The target is bacterial dTDP-4-dehydrorhamnose 3,5-epimerase.

Target sequence: MKVTETPIPGVVLLQPQIFGDDRGFFLETYNTEKLAAQNFPHVFVQDNMSMSRRGVLRGLHYQWPLPQGKLVQCIQGEIWDVALDIREGSPTFGQWHAEILNHENRNALYIPEGFAHGFAVLSETALVAYKCTAPYRAEQDAGIIYNDPQFNIPWSIENPQLSPKDQGLPTFKEVAPERRPQF

Starting nanobody, numbered sequentially along the chain: EVQLVESGGGLVQAGGSLRLFCAASGFSFSNQYMAWLRQAPGKRREWVAMIMTSGGTYYADSVKDRFTISRDNAKNTVSLQMNSLKPEDTAIYFCAAIDKFAFNARSGAAHWGQGTQVTVSS

Predicted structure:
């Protein structure tokens, strides 16, 4: 397992070693001891899975004041996975980083607590799994609209398919101050 | 075991310059993001500048183009060159370190120095 910095401090790329032969492949997708030995200290308490079709965009989501860090994997398919720093007072506020996650590279992206997370589905279907550092709290679930002009994220999908909830998400400027993540 | 010791603070007139230093020991300096933060009287602590292990730098808007952060991995030091100082730069300045993979982690603790006072007179 290779642990790699991204341009945004705290956003971390995990690149597994894949062992393959004529029968298929094997990899460790998560190993607490090996990751701790590389100073990857995050503790995960909840795992989620979703399946989505081509053209779907989920996000941008966060939870506050109990924030969730997320370790995101695309088990089957291909997604463009986005981490956006929305923590007020952060040195990287308003900056974003994205990775292609798919079933060929098997990479995982760690998205820190207080970041907004979203992804666009580039394959016909995408099976996405992610680990969370905190449990889900429905009353704290929040988000910002995917195309907020403040952040100018270059989503490659024209006319993305959004859930009704995601269609109604505010811009960051419209988020009440007490609902905004803090650095 | 982990120690961060700031120095170089003092009294300076507006428009002047100071250079702050932070000496680090007790950890693997080359794996640490290094930062300067400050706290003015009656205000919350705010970040000032940060330098990644790769050499990438970030600055608060209020100090951009006036302050320069640098690091010397051979000497385990980080410095902050502060030019064109203003009275609103008056604060206690703290050096901080955190492991690059623990940055933004809930369980990852930043290590802090005791701070050094910078006072800018008008």
């Amino acid at each position: 397992m290779k642990v790699t910095e991204t341009p945004i401090p705290g956003v971390v790329l995990l690149q597994p070693q894949i062992f393959g032969d004529d029968r298929g492949f094997f990899l460790e997708t998560y190993n607490t001891e090996k990751l701790a030995a590389q100073n990857f200290p995050h503790v995960f308490v909840q795992d989620n899975m979703s399946m989505s079709r081509r053209g779907v965009l989920r996000g941008l989501h966060y939870q506050w004041p109990l924030p969730q860090g997320k370790l995101v994997q695309c088990i089957q398919g291909e997604i463009w996975d986005v981490a956006l720093d929305i923590r007020e007072g952060s040195p990287t506020f308003g900056q974003w980083h994205a990775e292609i996650l798919n079933h060929e590279n098997r990479n995982a992206l760690y998205i820190p607590e207080g970041f907004a997370h979203g992804f666009a589905v580039l394959s016909e279907t995408a099976l996405v799994a992610y680990k969370c550092t905190a449990p889900y709290r429905a009353e704290q679930d929040a988000g910002i609209i995917y195309n907020d002009p403040q952040f100018n994220i270059p989503w490659s999908i024209e006319n993305p398919q959004l859930s009704p909830k995601d269609q109604g998400l505010p811009t960051f400027k419209e988020v009440a101050p007490e609902r905004r993540p803090q650095f | 075991e982990v120690q961060l010791v700031e120095s170089g603070g003092g009294l300076v007139q507006a428009g002047g310059s100071l250079r702050l230093f932070c000496a680090a020991s007790g950890f693997s300096f080359s794996n640490q993001y290094m930062a300067w933060l400050r706290q003015a009287p009656g205000k919350r602590r705010e970040w000032v500048a940060m330098i990644m292990t790769s050499g990438g730098t970030y600055y608060a808007d209020s100090v951009k183009d006036r302050f320069t952060i640098s690091r010397d991995n051979a000497k385990n030091t980080v410095s902050l060159q502060m030019n064109s100082l203003k009275p609103e730069d008056t604060a206690i300045y703290f050096c901080a370190a955190i492991d690059k993979f623990a940055f933004n982690a809930r369980s990852g603790a930043a290590h802090w120095g005791q701070g050094t006072q910078v006072t800018v007179s008008s």

All structures and outcomes here are computational predictions, with nothing measured in a lab.

The first variant, Asn104Ser with Ala105Val in CDR3, performs about level with the starting design in silico. Asn104 hydrogen-bonds to target Arg87 and rests against target Pro112, whereas serine finds no steady partner. Val105 reaches target Phe183, which alanine does not, so gain and loss may cancel. The starting design remains the reference.

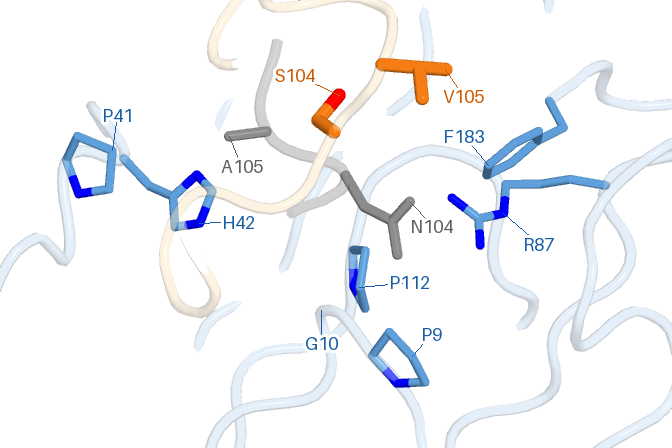
Asn104Ser and Ala105Val near target Arg87, Pro112 and Phe183, with old side chains gray, new ones orange and target residues blue. The close-ups each come from a single predicted structure, whose polar contacts are dashed; the text follows the consensus of the predictions, so the two can differ.

Tyr33His with Phe103Tyr underperforms the reference by a wide margin in silico. In the reference, Tyr33 of CDR1 hydrogen-bonds to target Glu5, and Phe103 of CDR3 lies against target Pro9, Gly10 and Phe183. Histidine may fall short of the glutamate, and a hydroxyl may suit the nonpolar patch poorly, but the variant has no reliable pose to check.

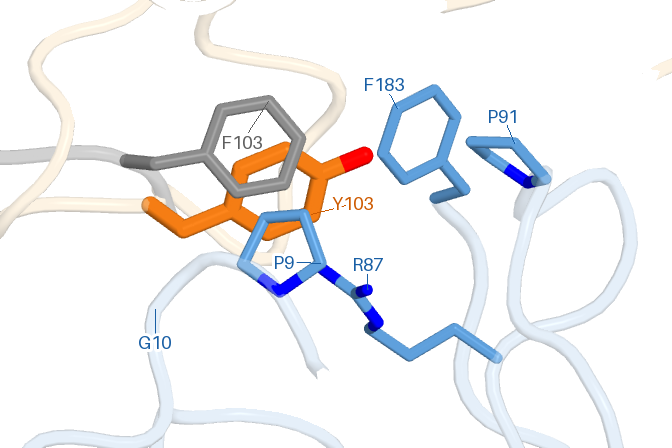
Phe103Tyr beside target Pro9, Gly10 and Phe183.

Asp99Asn with Asn104Gly, both in CDR3, outperforms in silico and becomes the reference. Asp99 only leans on target Asn39, while asparagine hydrogen-bonds to that residue's backbone, plausibly because an amide can donate where a carboxylate cannot. Gly104 gives up the bond to target Arg87, and the backbone of binder Arg106 gains one to target Glu113. Either mutation could supply the benefit.

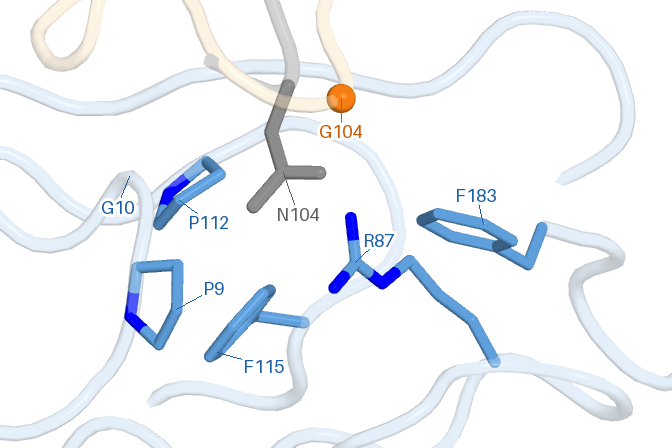
Asn104Gly near target Arg87 and Pro112.

Pairing Met52Val in CDR2 with Lys100Asp in CDR3 gives a variant that underperforms severely in silico and cannot be placed with confidence. Met52 normally covers target Pro9, and Lys100 forms a salt bridge with target Glu5. Aspartate would face a like charge there, while the shorter valine may miss the proline.

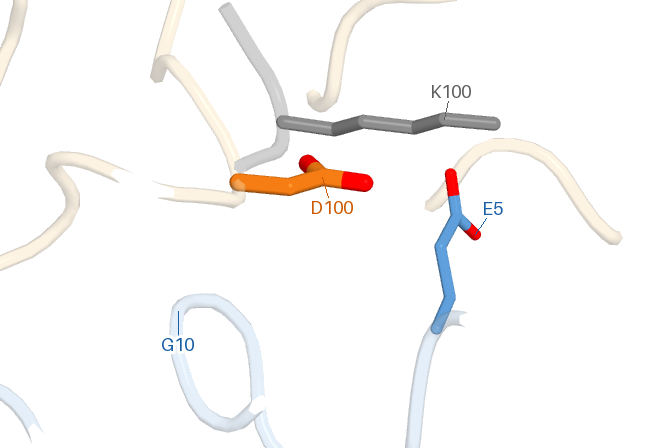
Lys100Asp with target Glu5 and Gly10.

Asn31His, Phe101Glu and Phe103His together also underperform heavily in silico. Asn31 in CDR1 has no lasting contact, but Phe101 in CDR3 sits among target Val3, Thr4, Glu5, Val12, Asn39 and Phe40, its backbone bonded to target His42. Burying a charge there is probably costly, as may be a more polar ring at binder position 103. No dependable complex emerges to separate these effects.

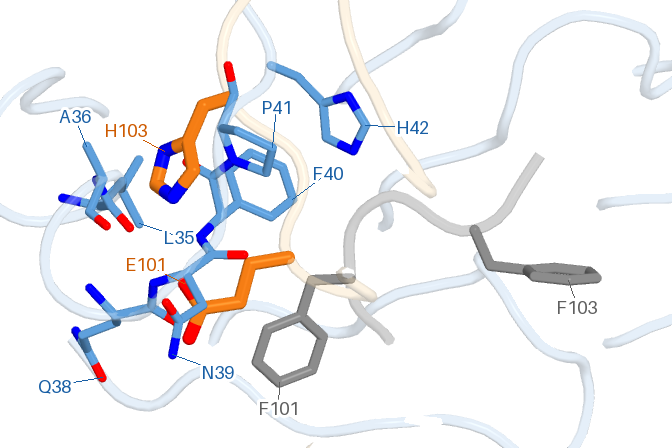
Phe101Glu and Phe103His overlaid on the reference pose, near target Asn39, Phe40 and His42.

The CDR3 variant Gly104Tyr, Ala109Pro and Ala110Asp underperforms in silico. Despite its size, Tyr104 only grazes target Arg87, and binder positions 109 and 110 have no steady target contact before or after. Binder Phe103 gains target Pro91 while Phe101 loses target Thr4. These small shifts do not explain the decline.

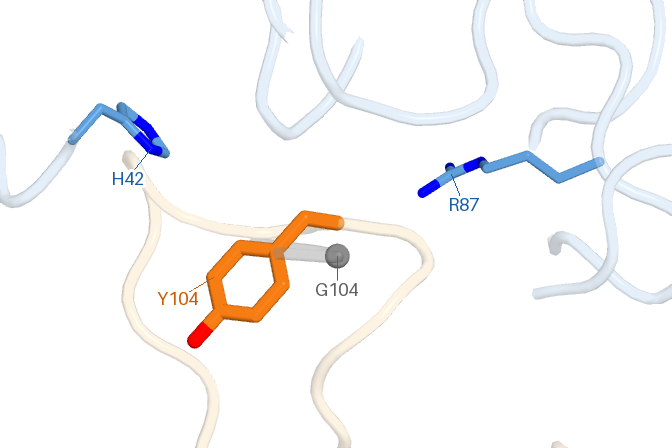
Gly104Tyr near target His42 and Arg87.

With Tyr33Val, Tyr58Arg and Phe101Met, the nanobody greatly underperforms in silico, and its placement becomes uncertain. Three aromatic rings go at once, including Tyr58 of CDR2, which lies over target Pro9, Pro91 and Thr92. Valine cannot hydrogen-bond to target Glu5 through its side chain, and flexible arginine and methionine may be poor substitutes for flat rings.

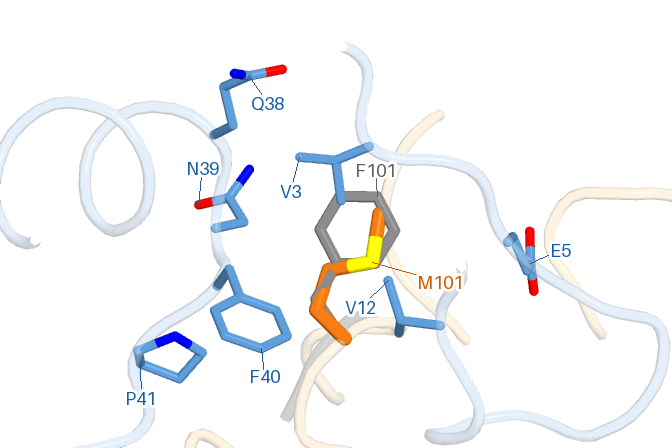
Phe101Met among target Val3, Val12, Asn39 and Phe40.

Met50Leu in CDR2 with Phe101Leu underperforms sharply in silico, again without a trustworthy pose. Both positions stay hydrophobic, so that property alone seems insufficient. Leucine may fail to match either the reach of Met50 toward target Pro9 or the broad fit of Phe101 against target Val3, Val12 and Phe40.

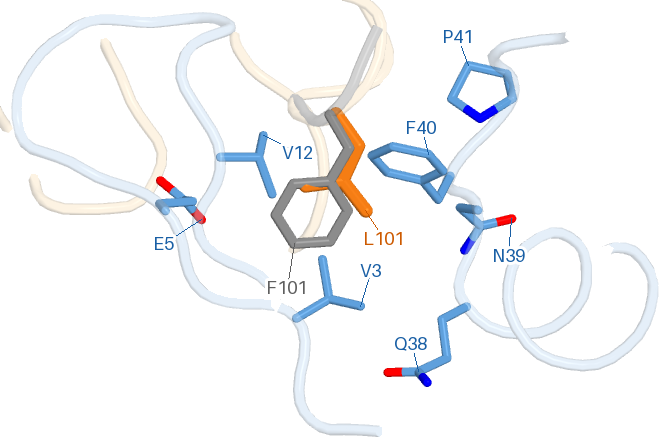
Phe101Leu among target Val3, Val12, Asn39 and Phe40.

Asn99Ser with Ala105Thr underperforms by a large margin in silico. Ser99 loses the hydrogen bond to the backbone of target Asn39 and hardly reaches that residue, while Thr105 settles against target His42, which alanine only brushes. The lost bond is a plausible cause, though a branched threonine could also disturb the loop.

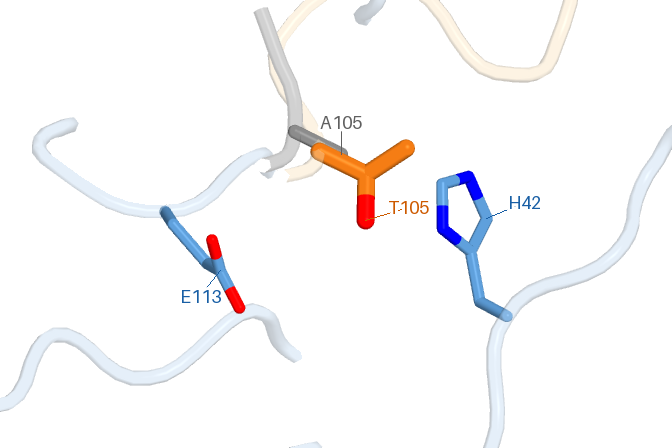
Ala105Thr beside target His42 and Glu113.

Combining Tyr33Ser, Ala102Leu and Ala105Pro makes the design underperform severely in silico, with no well-defined complex. Serine is probably too short to replace the bond from Tyr33 to target Glu5. In CDR3, leucine adds bulk where Ala102 meets target Pro41, and proline restricts the backbone, so all three could contribute.

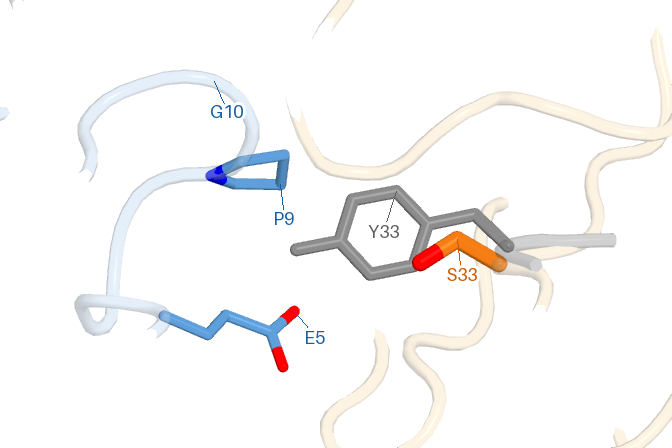
Tyr33Ser near target Glu5, Pro9 and Gly10.

Thr53Val with Phe103Ile likewise underperforms heavily in silico. Valine keeps the shape of Thr53 in CDR2 but lacks the hydroxyl that bonds to target Glu5. Isoleucine removes the flat ring lying against target Pro9 and Phe183. Either loss could matter, and the pose is too uncertain to show new contacts.

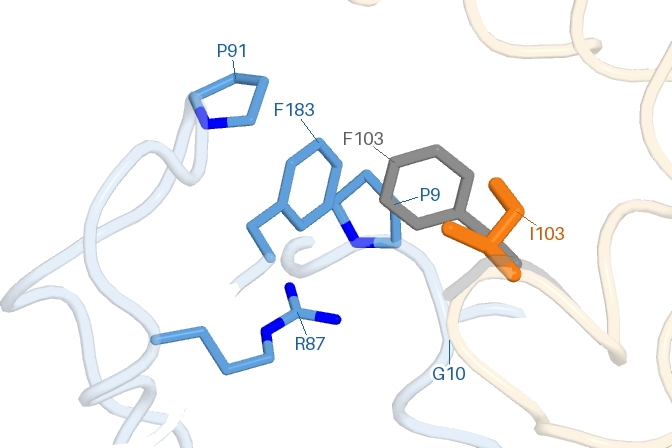
Phe103Ile beside target Pro9, Gly10 and Phe183.

A variant carrying Asn99Thr, Gly104Tyr and Arg106Tyr greatly underperforms in silico and has no reliable placement. Threonine probably cannot reproduce the bond from Asn99 to target Asn39. Arg106 bonds to target Glu113 through its backbone, which tyrosine could do too, but the positive charge is gone and two new rings may crowd CDR3.

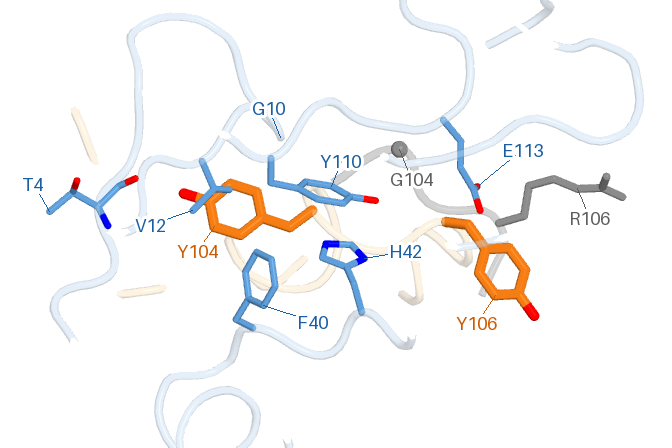
Arg106Tyr and Gly104Tyr overlaid on the reference pose, with target His42, Tyr110 and Glu113.

Ser28Thr with Tyr58Phe outperforms in silico, and both mutations pass into the reference. Binder position 28 in CDR1 has no steady contact as either residue, and Phe58 covers target Pro9, Pro91 and Thr92 just as tyrosine does. The hydroxyl appears dispensable here, but the unchanged contacts leave the improvement unexplained.

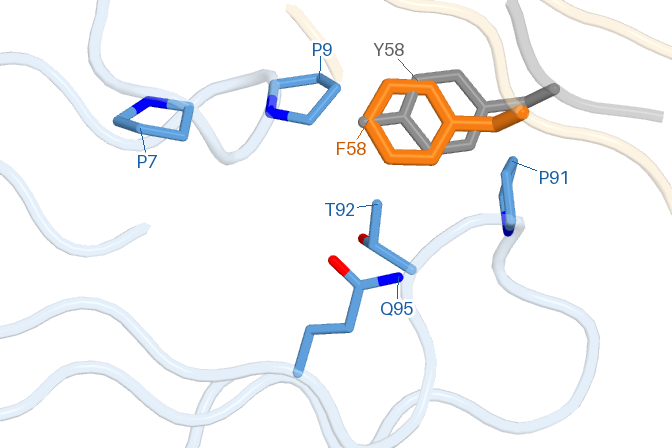
Tyr58Phe beside target Pro9, Pro91 and Thr92.

Against this reference, Tyr33Asp, Phe101Tyr and Ala102Leu underperform sharply in silico, yielding no credible pose. Aspartate replaces a hydrogen-bond partner of target Glu5 with a charge likely to repel it. Tyr101 would bring a hydroxyl toward target Val3, Val12 and Phe40, and Leu102 may be too large beside target Pro41.

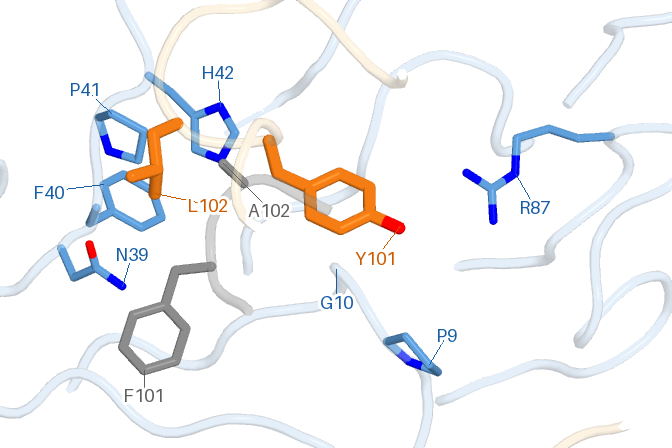
Phe101Tyr and Ala102Leu overlaid on the reference pose, near target Asn39, Phe40 and Pro41.

Ser54His, Phe58Ile and Phe101Thr together underperform by a wide margin in silico. Ser54 in CDR2 only skims target Glu5, whereas both phenylalanines make broad contacts. Their smaller, branched replacements probably cover less of the patches around target Pro91 and Val12, although the variant's own contacts cannot be resolved.

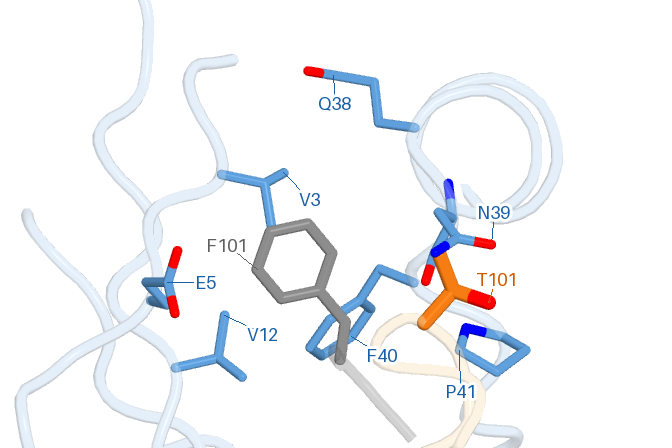
Phe101Thr overlaid on the reference pose, among target Val3, Val12 and Phe40.

Phe58Tyr with Gly104Asn, which restores two starting residues, underperforms in silico. Tyr58 adds a hydrogen bond to the backbone of target Pro7, and Asn104 merely brushes target Glu113. Binder Phe103 trades target Gly10 for Pro91 and gains a backbone bond to target Arg87, while binder Arg106 loses its bond to target Glu113. This mixed exchange offers no clear cause.

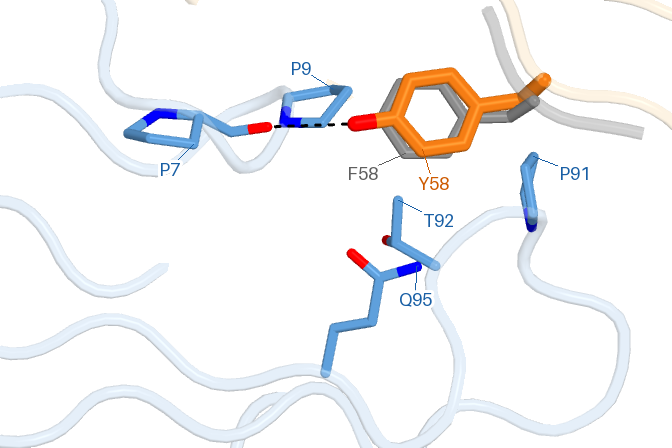
Phe58Tyr near target Pro7, Pro9, Pro91 and Thr92.

Phe58Tyr and Gly104Asn joined by Ala105Leu outperform in silico, and this variant becomes the reference. It differs from the preceding variant only at binder position 105, so leucine earns the credit in this background. Where alanine scarcely touches target His42 and Glu113, leucine packs against target Phe183. Binder Met50 also shifts from target Pro9 to Pro91 and Phe183, suggesting a shared hydrophobic cluster. Tyr58 keeps target Pro91 and Thr92, and Asn104 stays marginal. Val105 reaches the same phenylalanine in the first variant without a net gain, so side-chain length or the accompanying residues probably matter.

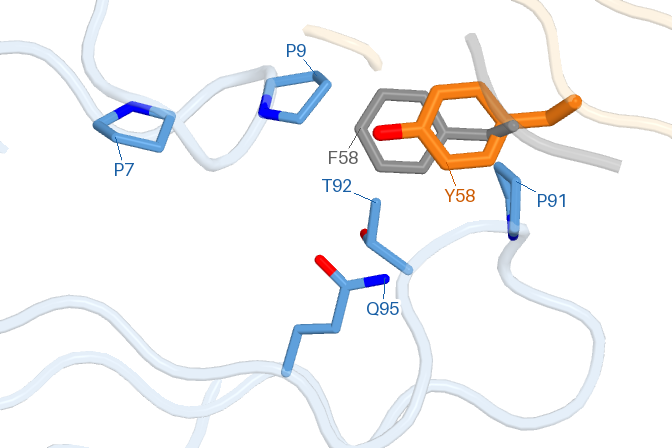
Phe58Tyr with target Pro9, Pro91 and Thr92.

Tyr58Thr with Asn104Met underperforms severely in silico. Thr58 loses target Thr92 and retains only a glancing contact with target Pro91, while Met104 lies against target Glu113. Binder Met50 and framework Trp47 both let go of target Phe183. Losing the ring may loosen this whole patch, though methionine could share the blame.

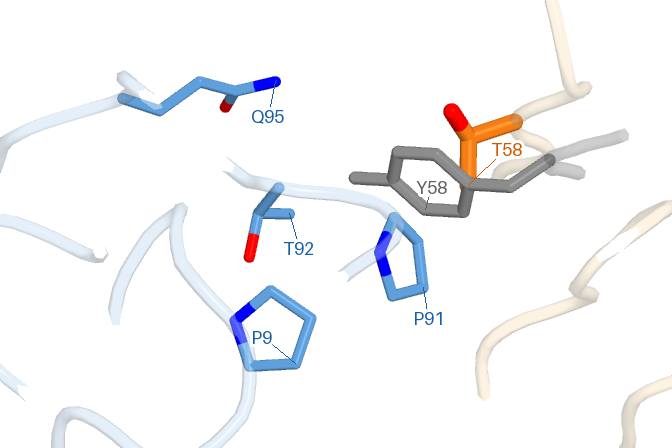
Tyr58Thr near target Pro9, Pro91 and Thr92.

The best design overall is the reference reached with Phe58Tyr, Gly104Asn and Ala105Leu. Its net differences from the start are Ser28Thr, Asp99Asn and Ala105Leu. It far outperforms the start in silico, and its interface is predicted with moderate confidence.

Final sequence: EVQLVESGGGLVQAGGSLRLFCAASGFTFSNQYMAWLRQAPGKRREWVAMIMTSGGTYYADSVKDRFTISRDNAKNTVSLQMNSLKPEDTAIYFCAAINKFAFNLRSGAAHWGQGTQVTVSS

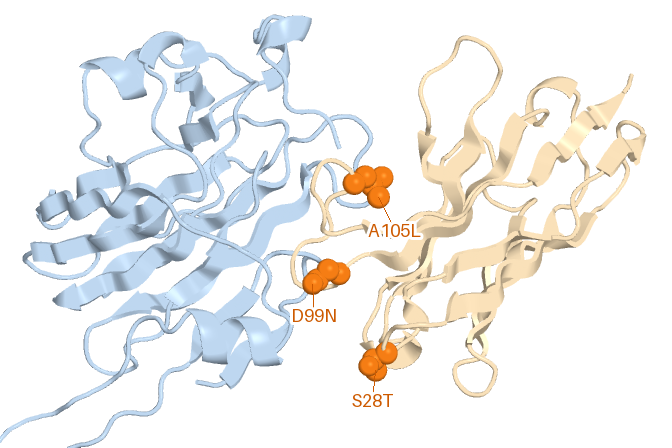
The final complex, with the target pale blue, the binder pale orange and side chains that differ from the start as orange spheres.

For this target, the predictions favor a binder built around three aromatic rings: Phe101 against target Val3, Val12 and Phe40, Phe103 against target Pro9, Pro91 and Phe183, and tyrosine or phenylalanine at position 58 over target Pro91 and Thr92. Leucine is preferred at binder position 105, where it joins Trp47 and Met50 around target Phe183. The favored polar partners are Tyr33 and a positive Lys100 for target Glu5, and the amide of Asn99 for target Asn39. Binder position 104 contributes little direct contact and accepts glycine or asparagine, depending on its neighbors.

The predictions argue against acidic residues facing target Glu5, smaller or more polar replacements for the rings at binder positions 101 and 103, loss of the ring at 33 or 58, short hydroxyl side chains at 99, and added bulk at 102 or 104. Each of these cautions rests on variants with several mutations, so the cost of any single one remains an inference.